Engineer: The starting design is a 71-residue minibinder against a DUF4286 family protein from Alphaproteobacteria.

The target sequence is: MPEHPQCLLIVTAEIAPDQEDAWNRWYDEEHLPEAVACPGVLSGARYVSEGKAALSERGEYSSSDARTYVAIYQLEGPGALQTPEFKAMRGWYQFSDHITSRTQVFRRR

The starting binder is: NPLTPEEIAYAEREARRLAERMRAEGYSEEDVELFLRLFAFYIEAIESGRIPHPSLEQLLAVLLRFADGAR

This is the structural model for those sequences.
Amino acid sequence: MPEHPQCLLIVTAEIAPDQEDAWNRWYDEEHLPEAVACPGVLSGARYVSEGKAALSERGEYSSSDARTYVAIYQLEGPGALQTPEFKAMRGWYQFSDHITSRTQVFRRR
Amino acid sequence: NPLTPEEIAYAEREARRLAERMRAEGYSEEDVELFLRLFAFYIEAIESGRIPHPSLEQLLAVLLRFADGAR
Repeated sequence: MPEHPQCLLIVTAEIAPDQEDAWNRWYDEEHLPEAVACPGVLSGARYVSEGKAALSERGEYSSSDARTYVAIYQLEGPGALQTPEFKAMRGWYQFSDHITSRTQVFRRR
Repeated sequence: NPLTPEEIAYAEREARRLAERMRAEGYSEEDVELFLRLFAFYIEAIESGRIPHPSLEQLLAVLLRFADGAR
């Protein structure tokens, strides 16, 4: 049986609709391969939301229609983010003013 | 079409040529070293199968982007 990853980098983003096509081309063709090439990054893939997001807070449910994208990278460990190579490639570049994002490292419990 | 060993060797020679140009243009040795490491890791990711093979044209474009990003 394949083991579950020990360490993940998860990047969630919402991009302005008029930038979405250009951002996706740039991400798929340039940013994702360059991120995966960094030392300590084992793999990476991108996903787009399907349907509505569900929120449950103190037993009360709500939803969101926002289209979101997630990039999920398998890392050797959190130290992969501290390399000069990763620091040089990270960021949103020309898309910075058009995007809302959350980036977080997770370790398997 | 996978990159051939000859195409990879060509791109590596172009990387060394670009590093020399960067030095002549006043980039620090730290920036030049970062550029060369970025490219070396990209080649390693291709060879290990972690990322798909680009065309030679695409690989040379990566080289130029890394030089730009090292500033």

How does it sit?

Analyst: All structures and binding effects here come from computation, not measurement. On the binder's second helix, L34 rests on target P84 and E85, R37 forms a salt bridge with E85, and L38 lies against that same glutamate. Binder F41 meets target P39 and E85, Y42 covers target P33, E34 and A37, and A45 sits against target A37.

In the following loop, binder R50 hydrogen-bonds to the target backbone at A37 and V41 and leans on L42, while binder I51 touches target P33 and V36. On the third helix, R65 forms salt bridges with target E30 and E34, and F66 rests against target E34.

Engineer: Call the best design at each point the parent. What does R to T at binder position 37 do?

Analyst: Predicted affinity falls sharply. The arginine pairs with target E85, and with threonine the binder has no reliable placement. Threonine is short and uncharged, so losing the salt bridge is the likely cause.

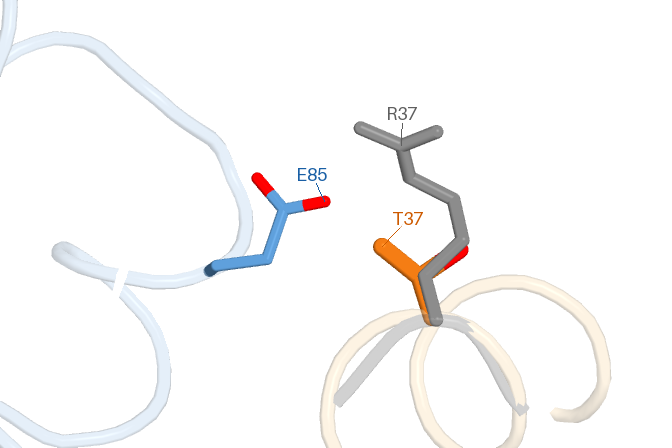
R to T at position 37, laid onto the parent's pose near target E85, with the old side chain gray, the new one orange and target residues blue. Dashes in these pictures mark polar contacts in a single prediction; the description keeps to bonds found in a majority of the models.

Engineer: And R to M at position 65?

Analyst: There is a large fall in predicted affinity. R65 pairs with target E30 and E34, whereas the variant's pose is uncertain. Methionine keeps much of the length, which suggests that the charge matters.

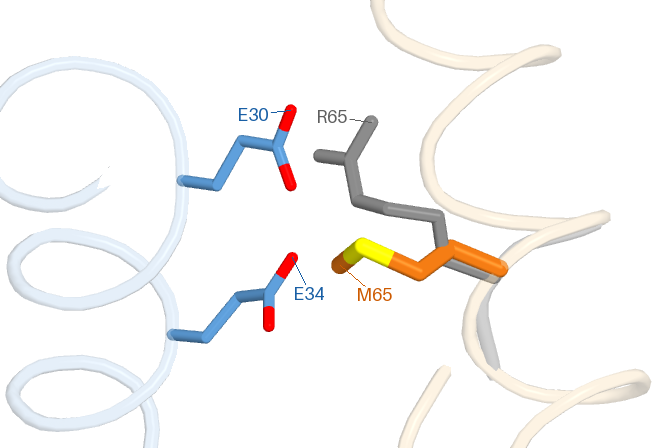
R to M at position 65, overlaid on the parent's pose beside target E30 and E34.

Engineer: What about I to Y at position 51?

Analyst: Predicted affinity drops steeply. Isoleucine fits against the nonpolar target residues P33 and V36. The tyrosine design has no dependable pose, perhaps because a broad ring fits that patch poorly.

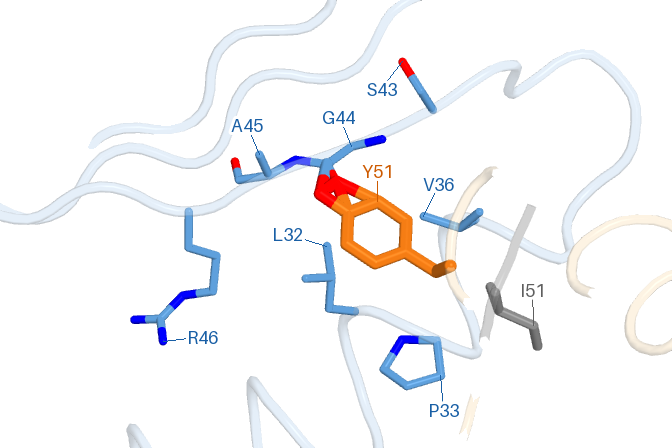
I to Y at position 51, with target residues including P33, V36 and R46.

Engineer: How does A to L at position 70 fare?

Analyst: Predicted affinity rises, and this design becomes the parent. The alanine, on the third helix, has no consistent target contact, while leucine just grazes target A88. Extra nonpolar reach may help, though so light a touch is a thin explanation.

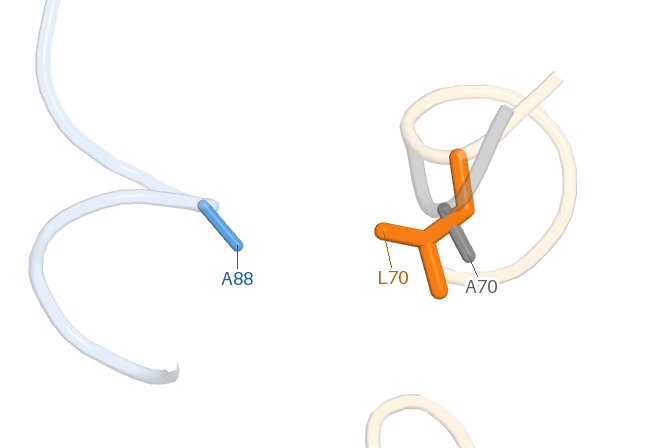
A to L at position 70, with target A88.

Engineer: What comes of F to M at position 35?

Analyst: A steep fall in predicted affinity. F35 makes no lasting contact with the target, yet the variant cannot be placed with confidence. Contacts don't explain this; the ring may support the binder's own fold around the second helix.

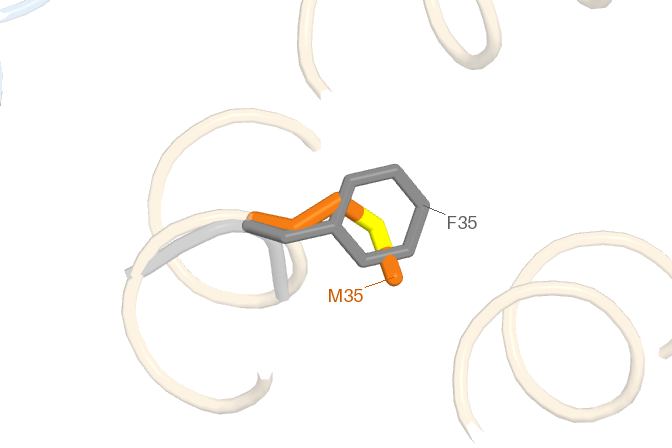
F to M at position 35, laid onto the parent's pose.

Engineer: And L to E at position 64?

Analyst: The mutation raises predicted affinity and is carried forward alongside L70. Neither side chain steadily touches the target from this spot on the third helix, so the interface offers no explanation. Glutamate may be better suited to facing water.

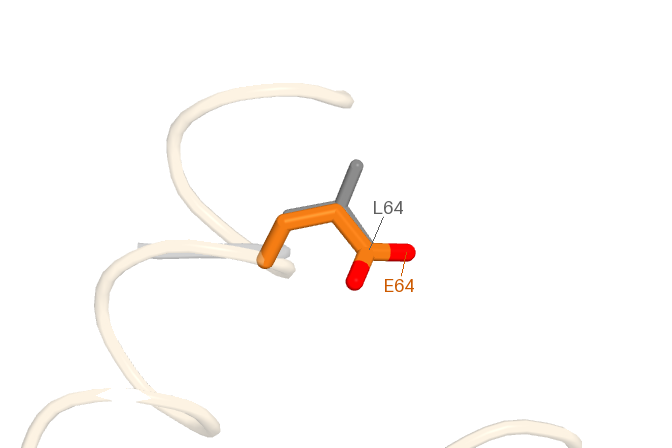
L to E at position 64 of the binder.

Engineer: What happens with Y to D at position 42?

Analyst: Predicted affinity falls a long way. Tyrosine spans target P33, E34 and A37, and no trustworthy pose emerges with aspartate. It probably gives up that packing while bringing a negative charge near E34.

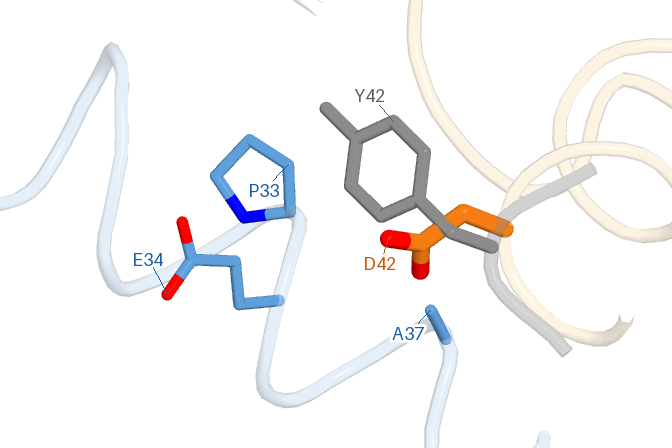
Y to D at position 42, overlaid on the parent's pose with target P33, E34 and A37.

Engineer: How about R to Y at position 65?

Analyst: It lowers predicted affinity greatly. The parent's salt bridges to target E30 and E34 give way to an uncertain placement. Like methionine, tyrosine apparently cannot stand in for a positive charge.

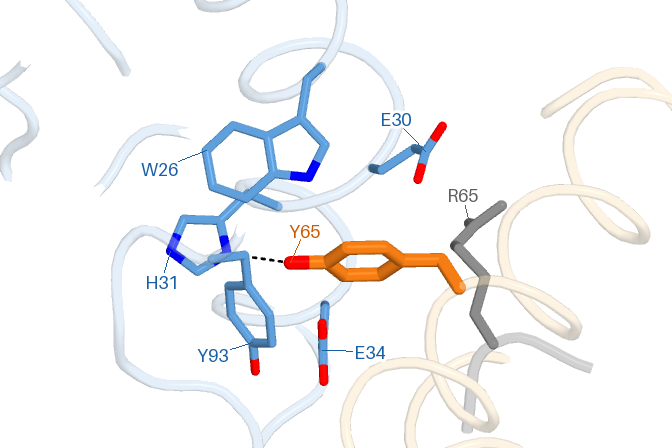
R to Y at position 65, with target W26, E30, H31, E34 and Y93.

Engineer: And R to D at position 37?

Analyst: Predicted affinity falls heavily. Arginine complements target E85, which aspartate would be expected to repel, and the design finds no convincing pose. Since neutral threonine also fares badly, losing the salt bridge may be reason enough.

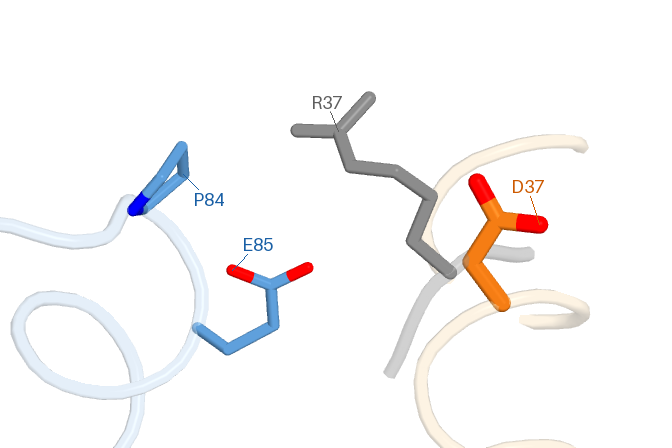
R to D at position 37, with target P84 and E85.

Engineer: What does A to I at position 45 give?

Analyst: Much lower predicted affinity. The binder's small alanine sits directly against target A37, and with isoleucine the placement is unclear. A branched side chain plausibly holds the surfaces apart.

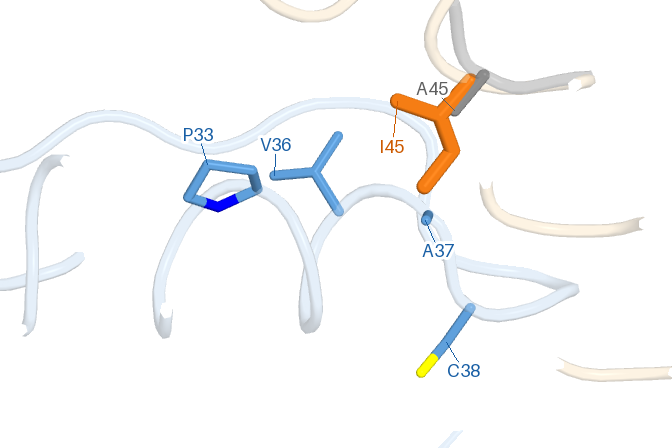
A to I at position 45, laid onto the parent's pose with target P33, V36, A37 and C38.

Engineer: What about R to M at position 50?

Analyst: Predicted affinity drops sharply. In this parent, R50 lies against target L42, while the variant has no reliable pose. Methionine could offer similar packing, so arginine's polar tip, which bonds to the target backbone in the starting design, may be what is missing.

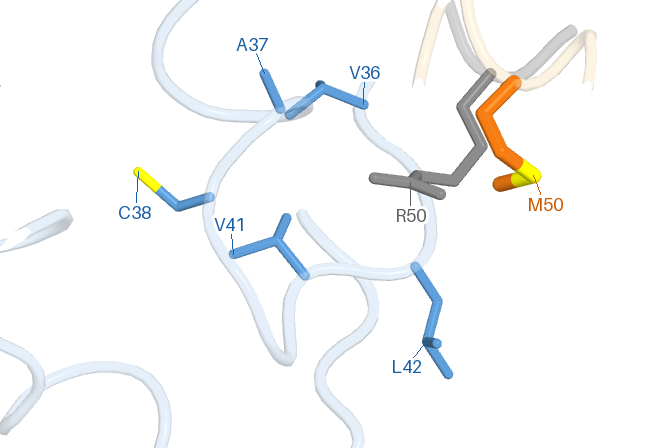
R to M at position 50, overlaid on the parent's pose with target V36, A37, C38, V41 and L42.

Engineer: And L to A at position 63?

Analyst: Predicted affinity goes up, so A63 joins E64 and L70 in the parent. Neither leucine nor alanine keeps a target contact at this third-helix position, which leaves the gain unexplained.

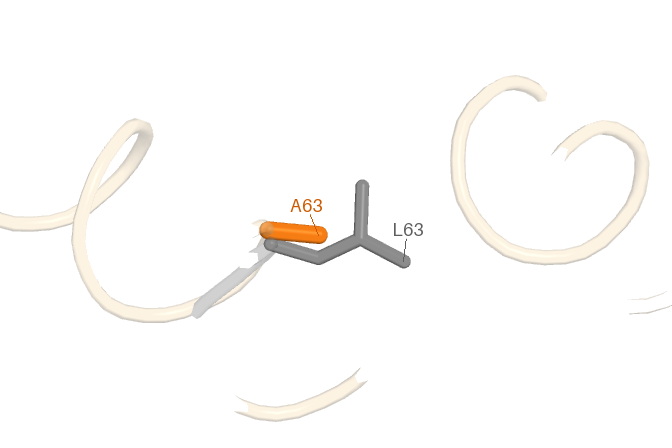
L to A at position 63 of the binder.

Engineer: How does R to N at position 50 fare?

Analyst: The fall in predicted affinity is large. R50 now hydrogen-bonds to the target backbone at V36 and V41, besides touching L42, and the asparagine design cannot be placed reliably. Asparagine can donate hydrogen bonds but probably lacks the reach. Taken with methionine, this suggests a need for both length and a polar tip.

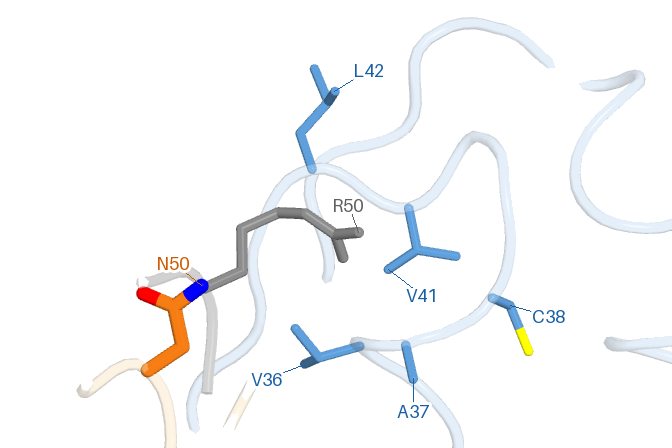
R to N at position 50, with target V36, A37, C38, V41 and L42.

Engineer: What happens with L to M at position 38?

Analyst: Predicted affinity rises, and the mutation is kept. In the parent, leucine lies against target E85 and M89; methionine keeps E85 and meets A88 in place of M89. Its flexible, unbranched chain may follow this surface better.

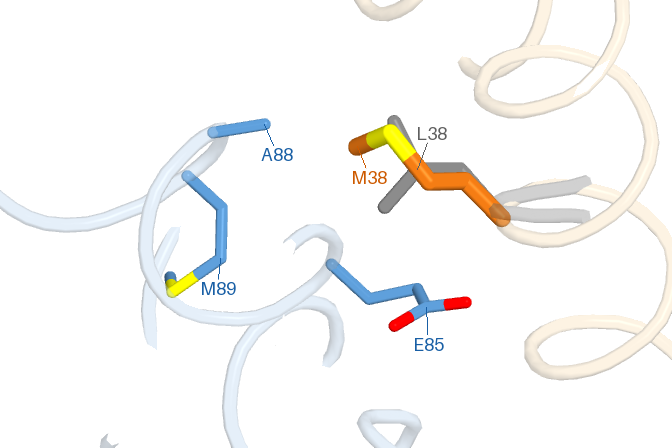
L to M at position 38, with target E85, A88 and M89.

Engineer: And I to M at position 51?

Analyst: Predicted affinity falls far below the parent's. Isoleucine rests on target P33 and V36, but methionine leaves the pose in doubt. Together with tyrosine, this implies that the compact, branched shape matters beyond nonpolar character.

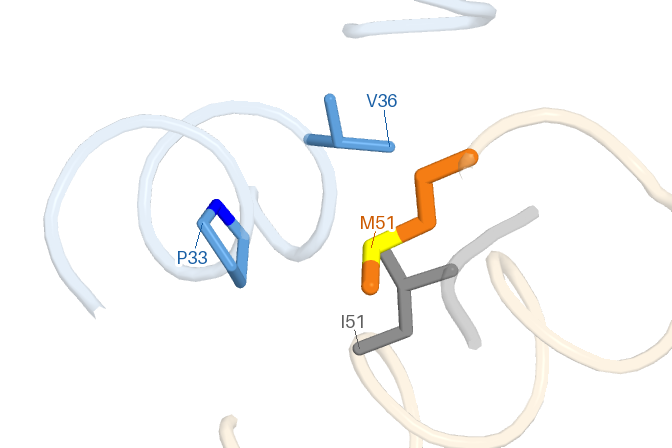
I to M at position 51, with target P33 and V36.

Engineer: What about L to N at position 34?

Analyst: That brings a steep drop in predicted affinity. Leucine covers target P84 and E85, and the variant lacks a dependable placement. Polar asparagine is likely a poor partner for the proline ring and the glutamate's carbon stem.

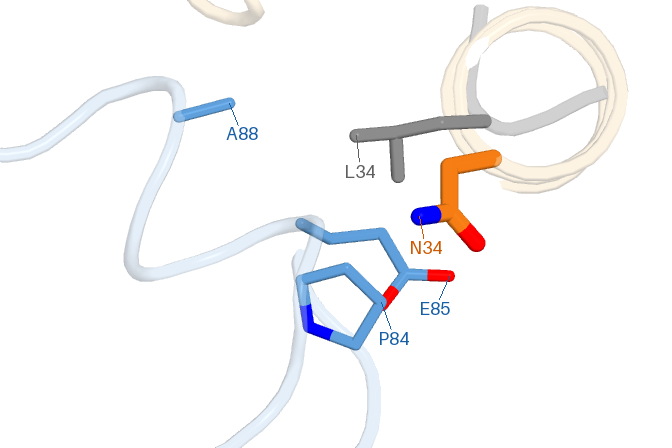
L to N at position 34, with target P84, E85 and A88.

Engineer: What does R to N at position 65 do?

Analyst: Predicted affinity falls. Arginine lies along target E30 and pairs with both it and E34, whereas asparagine only brushes E30. Methionine and tyrosine show larger falls, though against different parents, and lost charge is a plausible cause in every case.

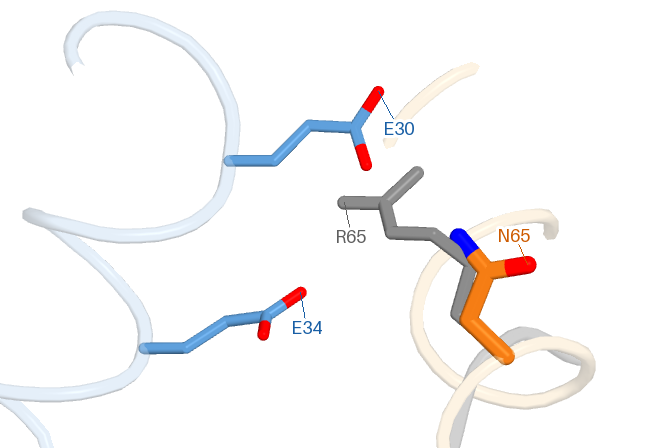
R to N at position 65, with target E30 and E34.

Engineer: Which design comes out best overall?

Analyst: The one combining L to M at position 38, L to A at position 63, L to E at position 64 and A to L at position 70. Its predicted affinity is far above the starting design's, and its interface is modelled with confidence.

Its sequence is: NPLTPEEIAYAEREARRLAERMRAEGYSEEDVELFLRMFAFYIEAIESGRIPHPSLEQLLAVAERFADGLR

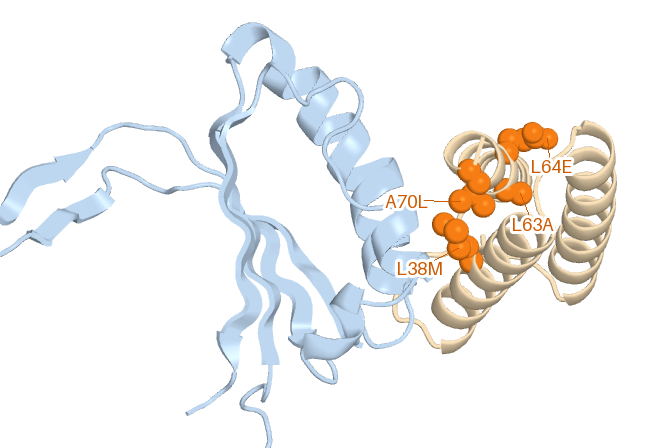
The whole final complex, with the target pale blue, the binder pale orange and side chains that differ from the start as orange spheres.

Engineer: So what does this target want from a binder?

Analyst: The predictions favor arginine at binder position 37 for target E85, at 65 for target E30 and E34, and at 50 for the target backbone at V36 and V41. Around these, they favor closely fitted packing from the binder: leucine at 34, methionine at 38, tyrosine at 42, a small alanine at 45 and a branched isoleucine at 51. Binder F41 and F66 also line the interface, though no variant tests them.

Outside the main contacts, they prefer phenylalanine at 35, alanine at 63, glutamate at 64 and leucine at 70, for less certain reasons. They argue against neutralizing those arginines, placing acids opposite the target's glutamates, making position 34 polar, crowding position 45 or reshaping position 51.